# Designing a minibinder against a strand and helix of MopA

The surface this binder covered on MopA, a molybdenum-pterin-binding protein from Pandoraea, had two neighboring parts: an exposed β-strand studded with arginines, and a helical face rich in leucine, isoleucine and aromatic side chains. The 66-residue starting minibinder paired its second strand with the target's strand and laid its helix across the greasy face. All structures and binding effects described here were computed, and none was measured.

Target sequence: MPAERRSGKTGAAGAADAPQAVPKTPAQPGVAGYDVRVRIRDGDAPVFGPGRLTLLRAIDETGSISAAARGMGMSYRRAWLLVEAMNHEFREPLVTRHIGGVSGGGAQLTPFAQNLTAHYDTLVREIRSLLDAHVPTFDAYLKGRPVQDPDDA

Starting binder: GKQRIKFKFKFKLPVGGRSIEIEIDITFKFDDDDDDEEEVKEEIKTMIWIALEELLEKLERRARRR

Each design added mutations to the best design so far and was compared with it.

## The hydrophobic core and its rim

The first design combined Ile26→Met, Ile48→His and Leu59→Gln. The binder's strand residue Ile26 had rested on target Leu131, while its helix placed Ile48 against target Leu131 and Phe138 and let Leu59 graze Leu123 and Glu126. Predicted binding was greatly reduced, and no reliable bound arrangement emerged. Polar histidine may have suited the oily core poorly, though the mutations could not be judged separately.

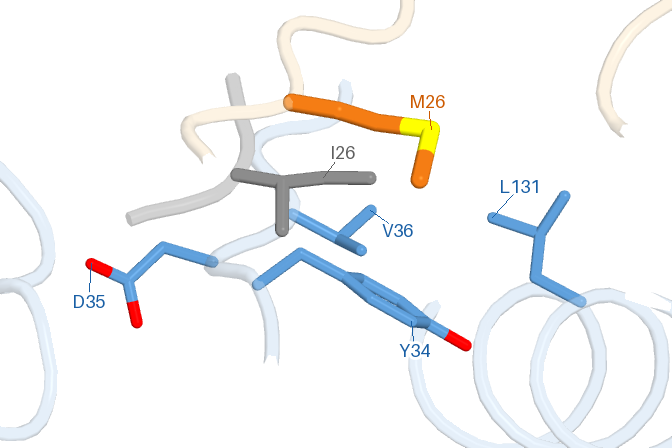
Ile26→Met near target Tyr34, Asp35, Val36 and Leu131, with the old side chain in gray, the new one in orange and target residues in blue. In every panel, a dashed line is a polar contact in that particular model; the text goes by what most predictions agree on, which may be fewer bonds.

Next came Ile20→Gly, Phe30→Tyr and Ile48→Lys, at positions that had touched target Asp42, Val31 and Leu142, and Leu131 and Phe138, respectively. Again predicted binding was sharply reduced, leaving no trustworthy model of the complex. Burying lysine's charge could have been costly, as could loosening the strand with glycine.

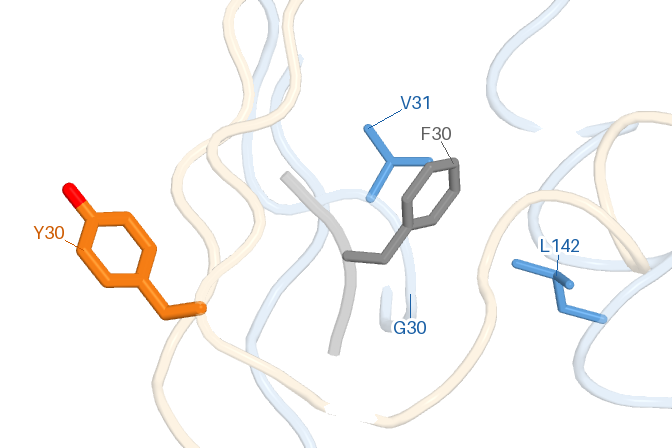
Phe30→Tyr, laid onto the earlier design's pose, near target Gly30, Val31 and Leu142.

Ile20→Phe, Met47→Arg and Leu59→Lys replaced side chains that had met target Asp42, Phe138 and, lightly, Leu123 and Glu126. Together they reduced predicted binding. Phe20 kept the Asp42 contact, Arg47 hydrogen-bonded to target Tyr141, and Lys59 formed a salt bridge with target Glu126. These gains may not have offset the lost Phe138 contact and a lost backbone bond between binder Ser19 and target Gly43.

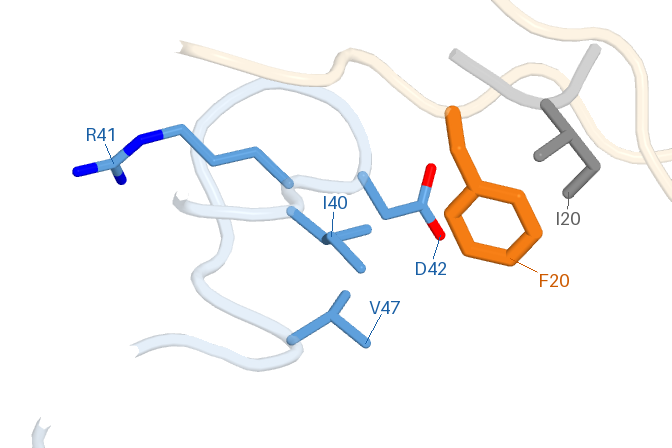
Ile20→Phe near target Ile40, Arg41, Asp42 and Val47.

Ile44→Met altered a helix residue that sat against target Phe138. Predicted binding improved, making this the best design so far. Methionine touched the same ring, so the contacts alone gave no explanation, but its flexible, unbranched chain may have fitted both the ring and the helix better.

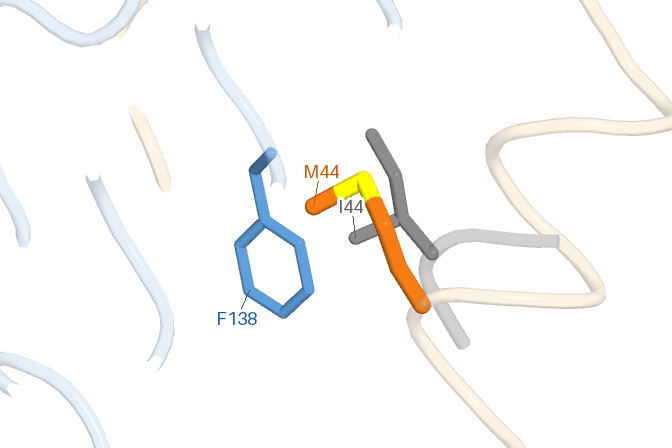
Ile44→Met beside target Phe138.

Farther along the helix, Leu52→Phe enlarged a side chain resting on target Ile127. This reduced predicted binding. Phe52 still reached Ile127, but binder Val40 lost target Leu142 and binder Leu55 lost target Glu126, suggesting that the ring had nudged the helix out of place.

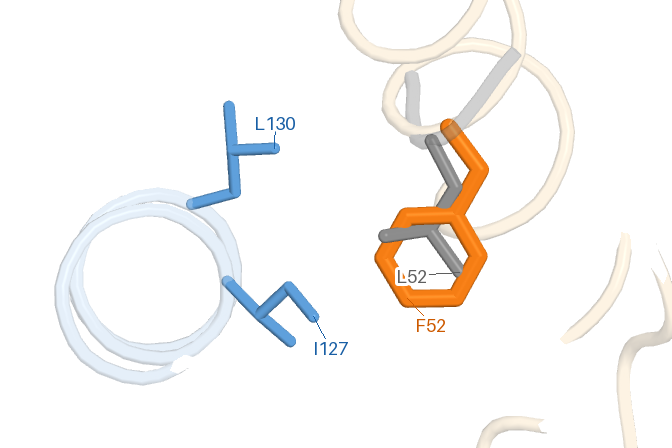
Leu52→Phe near target Ile127 and Leu130, with the old binder laid onto the new pose.

## Along the paired strands

Glu23→Asp, Lys29→Tyr and Asp31→Asn came together. Binder Glu23 had made a backbone bond and a salt bridge with target Arg39, Lys29 had paired with the backbone of target Ala32 and Gly33, and Asp31 had bonded to target Gly30. Predicted binding was improved, and all three mutations were carried forward.

Their backbone pairing survived, while Asp23 moved its salt bridge to target Arg41 and Asn31 added a hydrogen bond to the backbone of target Pro29. Tyr29 lay across target Gly33, Tyr34 and Asp35, hydrogen-bonding to the aspartate. An aromatic ring is a good cover for the space beside a glycine, although no design isolated its contribution.

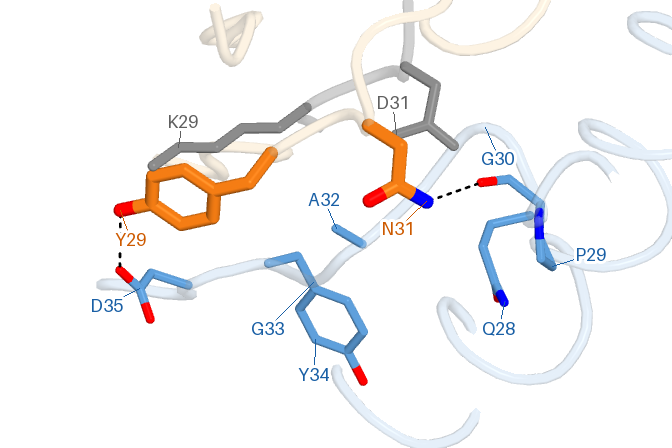
Lys29→Tyr and Asp31→Asn along target Gln28 to Gly30 and Ala32 to Asp35.

The following design carried Ser19→Asp, Ile26→Thr and Asp32→Thr. Binder Ser19 had only brushed target Asp42 and Gly43, Ile26 had leaned on target Leu131, and Asp32 had no lasting partner. Predicted binding was reduced. Asp19 gained a backbone bond to Gly43 and Thr32 stayed free, but Thr26 exchanged Leu131 for target Val36, probably weakening the core.

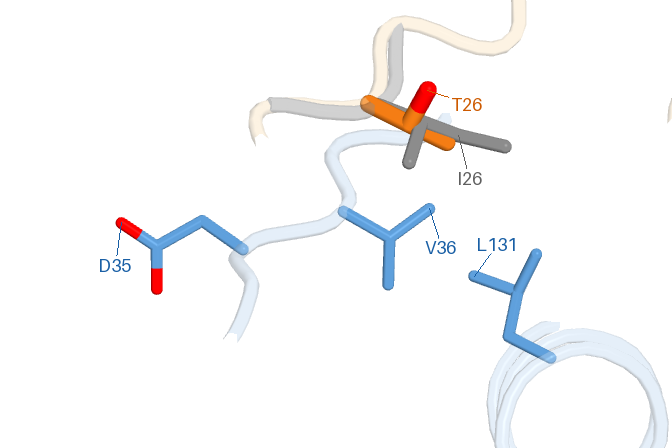
Ile26→Thr near target Asp35, Val36 and Leu131, with the old binder laid onto the new pose.

Glu21→Lys reversed the charge of a residue that had engaged target Arg41 through its backbone, packing and a salt bridge. Predicted binding was essentially unchanged, and Glu21 stayed. Lysine kept the backbone bond and found a salt bridge with target Asp44, while binder Ser19 bonded to target Gly43. These gains perhaps balanced the positive charge now beside Arg41.

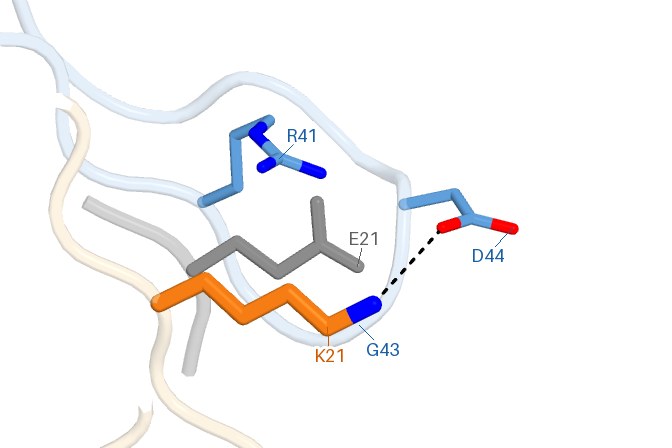
Glu21→Lys near target Arg41, Gly43 and Asp44.

## Where helix and strand share the surface

Met47→Gln made a helix position more polar where it had by now covered target Thr137, Phe138 and Tyr141. The mutation left predicted binding about the same and was not kept. Gln47 held only Phe138, suggesting that the other contacts contributed little.

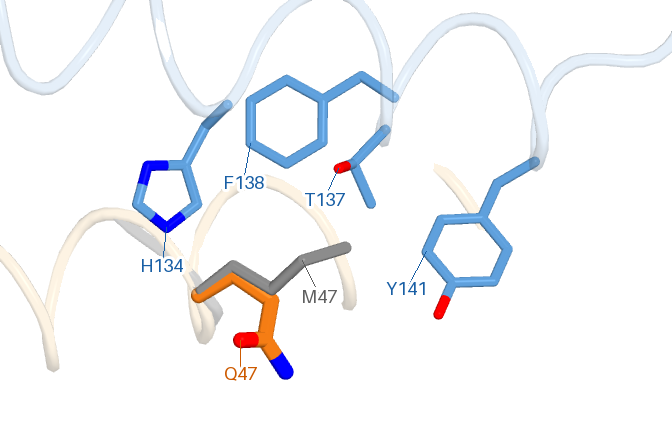
Met47→Gln near target His134, Thr137, Phe138 and Tyr141.

Ile26→Thr was then tested alone, replacing the strand's contact with target Leu131. Predicted binding was reduced. Threonine found no steady partner, the binder shifted, and its Tyr29, Met47 and Ile48 lost target Gly33, Thr137 and Phe138, respectively. In both designs containing it, the smaller, polar side chain let go of Leu131, which suggested that isoleucine helped seat the binder.

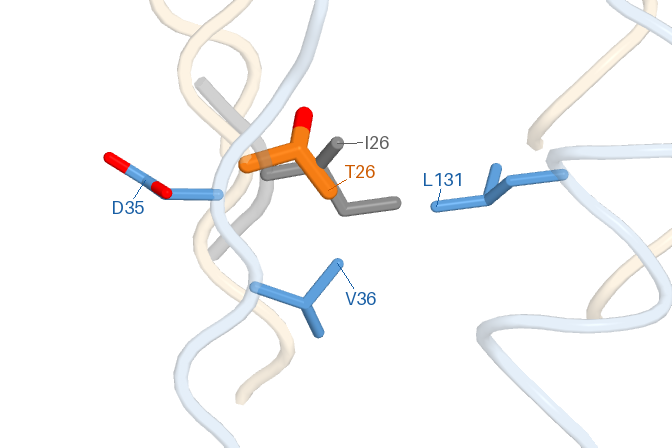
Ile26→Thr near target Asp35, Val36 and Leu131.

Another design joined Asp23→Asn, Asp35→Ala and Leu52→Tyr. Binder Asp23 had paired with target Arg39 and formed a salt bridge with Arg41, binder Asp35 had no regular contact, and Leu52 had sat on target Ile127. Predicted binding was reduced by a wide margin. Asn23 retained only the backbone bond, Ala35 and Tyr52 had no steady partners, and the binder moved. A ring at position 52 again seemed a poor fit, though the lost salt bridge may also have mattered.

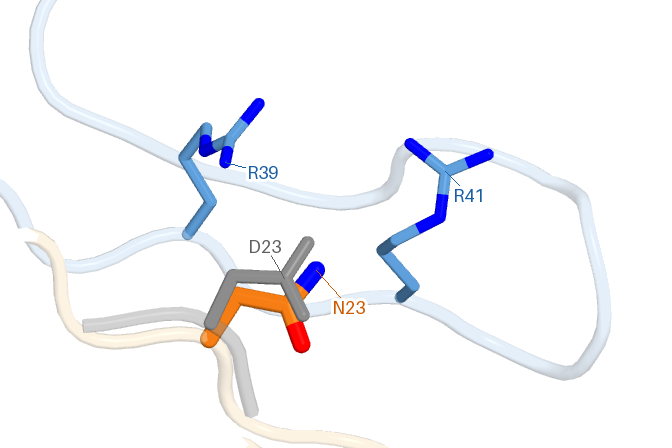
Asp23→Asn near target Arg39 and Arg41, with the old binder laid onto the new pose.

Thr27→Ile changed a strand residue whose backbone bonded to target Asp35. Predicted binding held steady, and threonine was retained. Isoleucine made the same bond, as expected when one β-branched residue replaces another at a backbone contact.

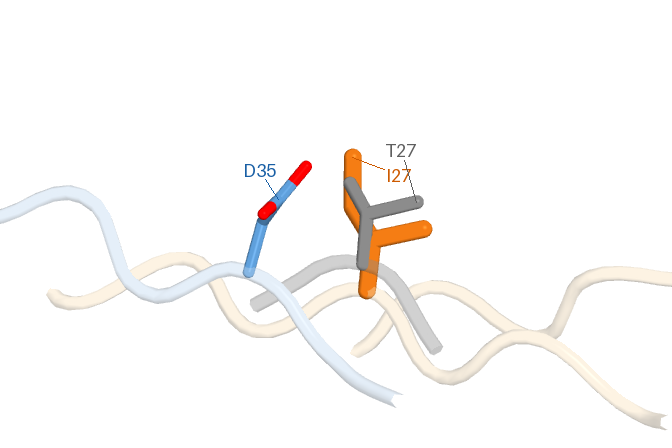
Thr27→Ile beside target Asp35.

## The strand's ends and the middle of the helix

Arg18→Lys, Ser19→Met and Phe30→Trp spanned the binder's strand. Arg18 had formed a salt bridge with target Asp42, Ser19 had skimmed target Asp42 and Gly43, and Phe30 now touched just target Val31. Predicted binding was unchanged overall, so none was kept. Lys18 preserved the salt bridge, Met19 made only glancing contact, and Trp30 spread over target Gly30, Val31 and Leu142 without evident net benefit.

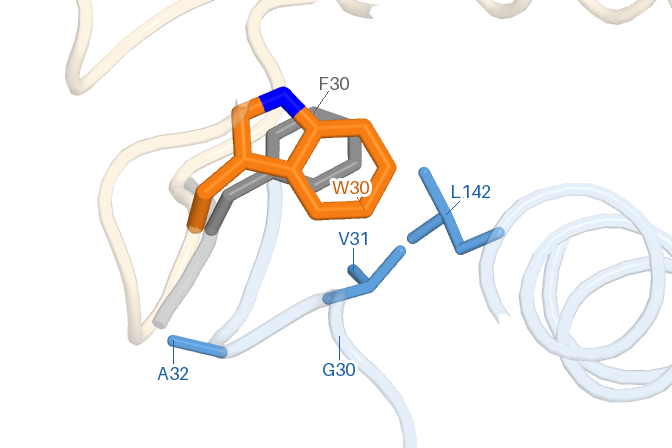
Phe30→Trp near target Gly30, Val31, Ala32 and Leu142.

Ala51→Ile added bulk where the helix passed over target Leu130. It reduced predicted binding, even though isoleucine reached target His134 as well. Branching close to the backbone may have crowded the site or strained the helix.

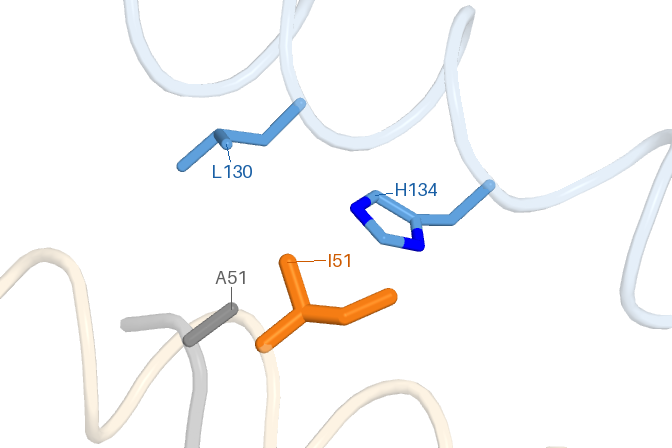
Ala51→Ile beside target Leu130 and His134.

Ala51→Gln put a longer, polar side chain at that same Leu130 contact. This time predicted binding was about unchanged, and alanine remained. Glutamine also touched target Leu130 and His134, so isoleucine's problem was more likely shape than size.

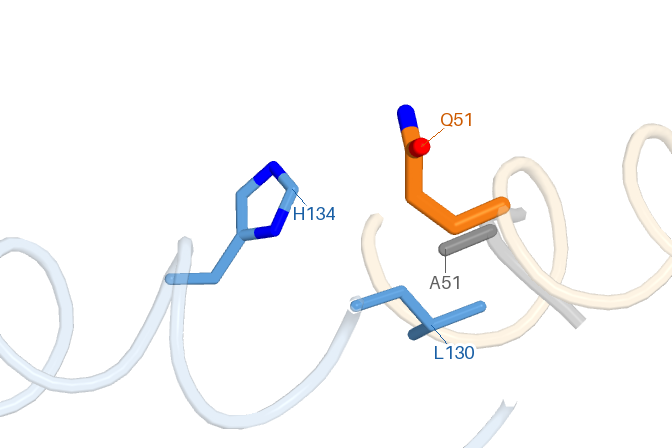
Ala51→Gln beside target Leu130 and His134.

Phe30→Val removed the ring that lay against target Val31. Predicted binding improved, and this became the best design so far. Valine touched target Gly30, Val31 and Leu142, just as tryptophan had, so the contacts did not explain the difference. Its compact shape and preference for strands may have let this end settle more snugly.

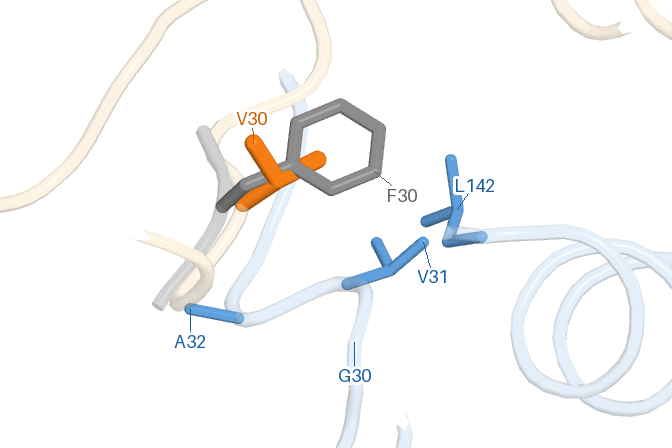
Phe30→Val near target Gly30, Val31, Ala32 and Leu142.

With Val30 in place, Glu21→Lys again replaced a salt-bridge partner of target Arg41. Predicted binding was once more unchanged, and the mutation was dropped. As before, lysine kept the backbone bond and reached target Asp44, apparently trading one charge pair for another.

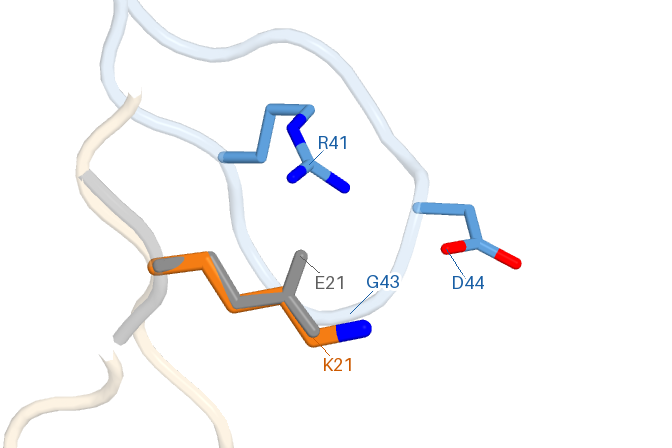
Glu21→Lys near target Arg41, Gly43 and Asp44.

## What this surface wants from a binder

The best design overall carried Glu23→Asp, Lys29→Tyr, Phe30→Val, Asp31→Asn and Ile44→Met. Its predicted binding was greatly improved over the start, and its interface was modelled with confidence.

Final binder: GKQRIKFKFKFKLPVGGRSIEIDIDITFYVNDDDDDEEEVKEEMKTMIWIALEELLEKLERRARRR

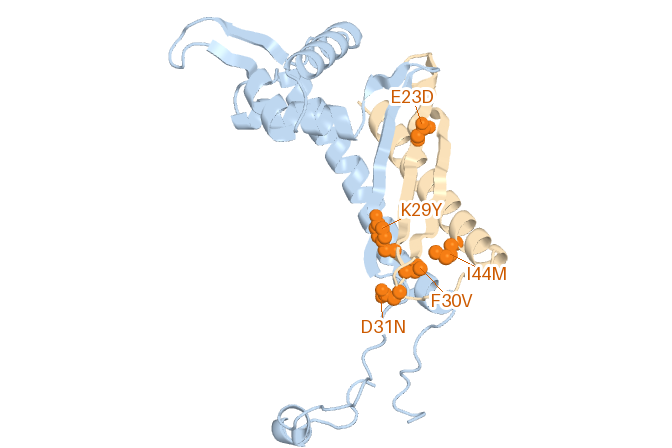
The final complex, with the target in pale blue, the binder in pale orange and side chains that differ from the start as orange spheres.

The predictions favored continuous backbone pairing between binder positions 21 to 31 and the target stretch from Arg41 back to Gly30. Acidic side chains at binder positions 23 and 25 met target Arg41 and Arg39, while position 21 accepted either charge and position 27 took threonine or isoleucine. Compact valine was favored at position 30, with Tyr29 and Asn31 supported only as a group with Asp23.

The modelled core was hydrophobic: binder Ile24 and Leu52 on target Ile127, Ile26 and Ile48 on Leu131, Phe28 and flexible Met44 on Phe138, and Ala51 and Leu55 on Leu130. Glutamine was tolerated at binder positions 47 and 51, but added contacts did not reliably help. The predictions argued against threonine at 26, aromatic rings at 52 and isoleucine at 51, and, less certainly because other mutations came with them, against polar or charged side chains at 48.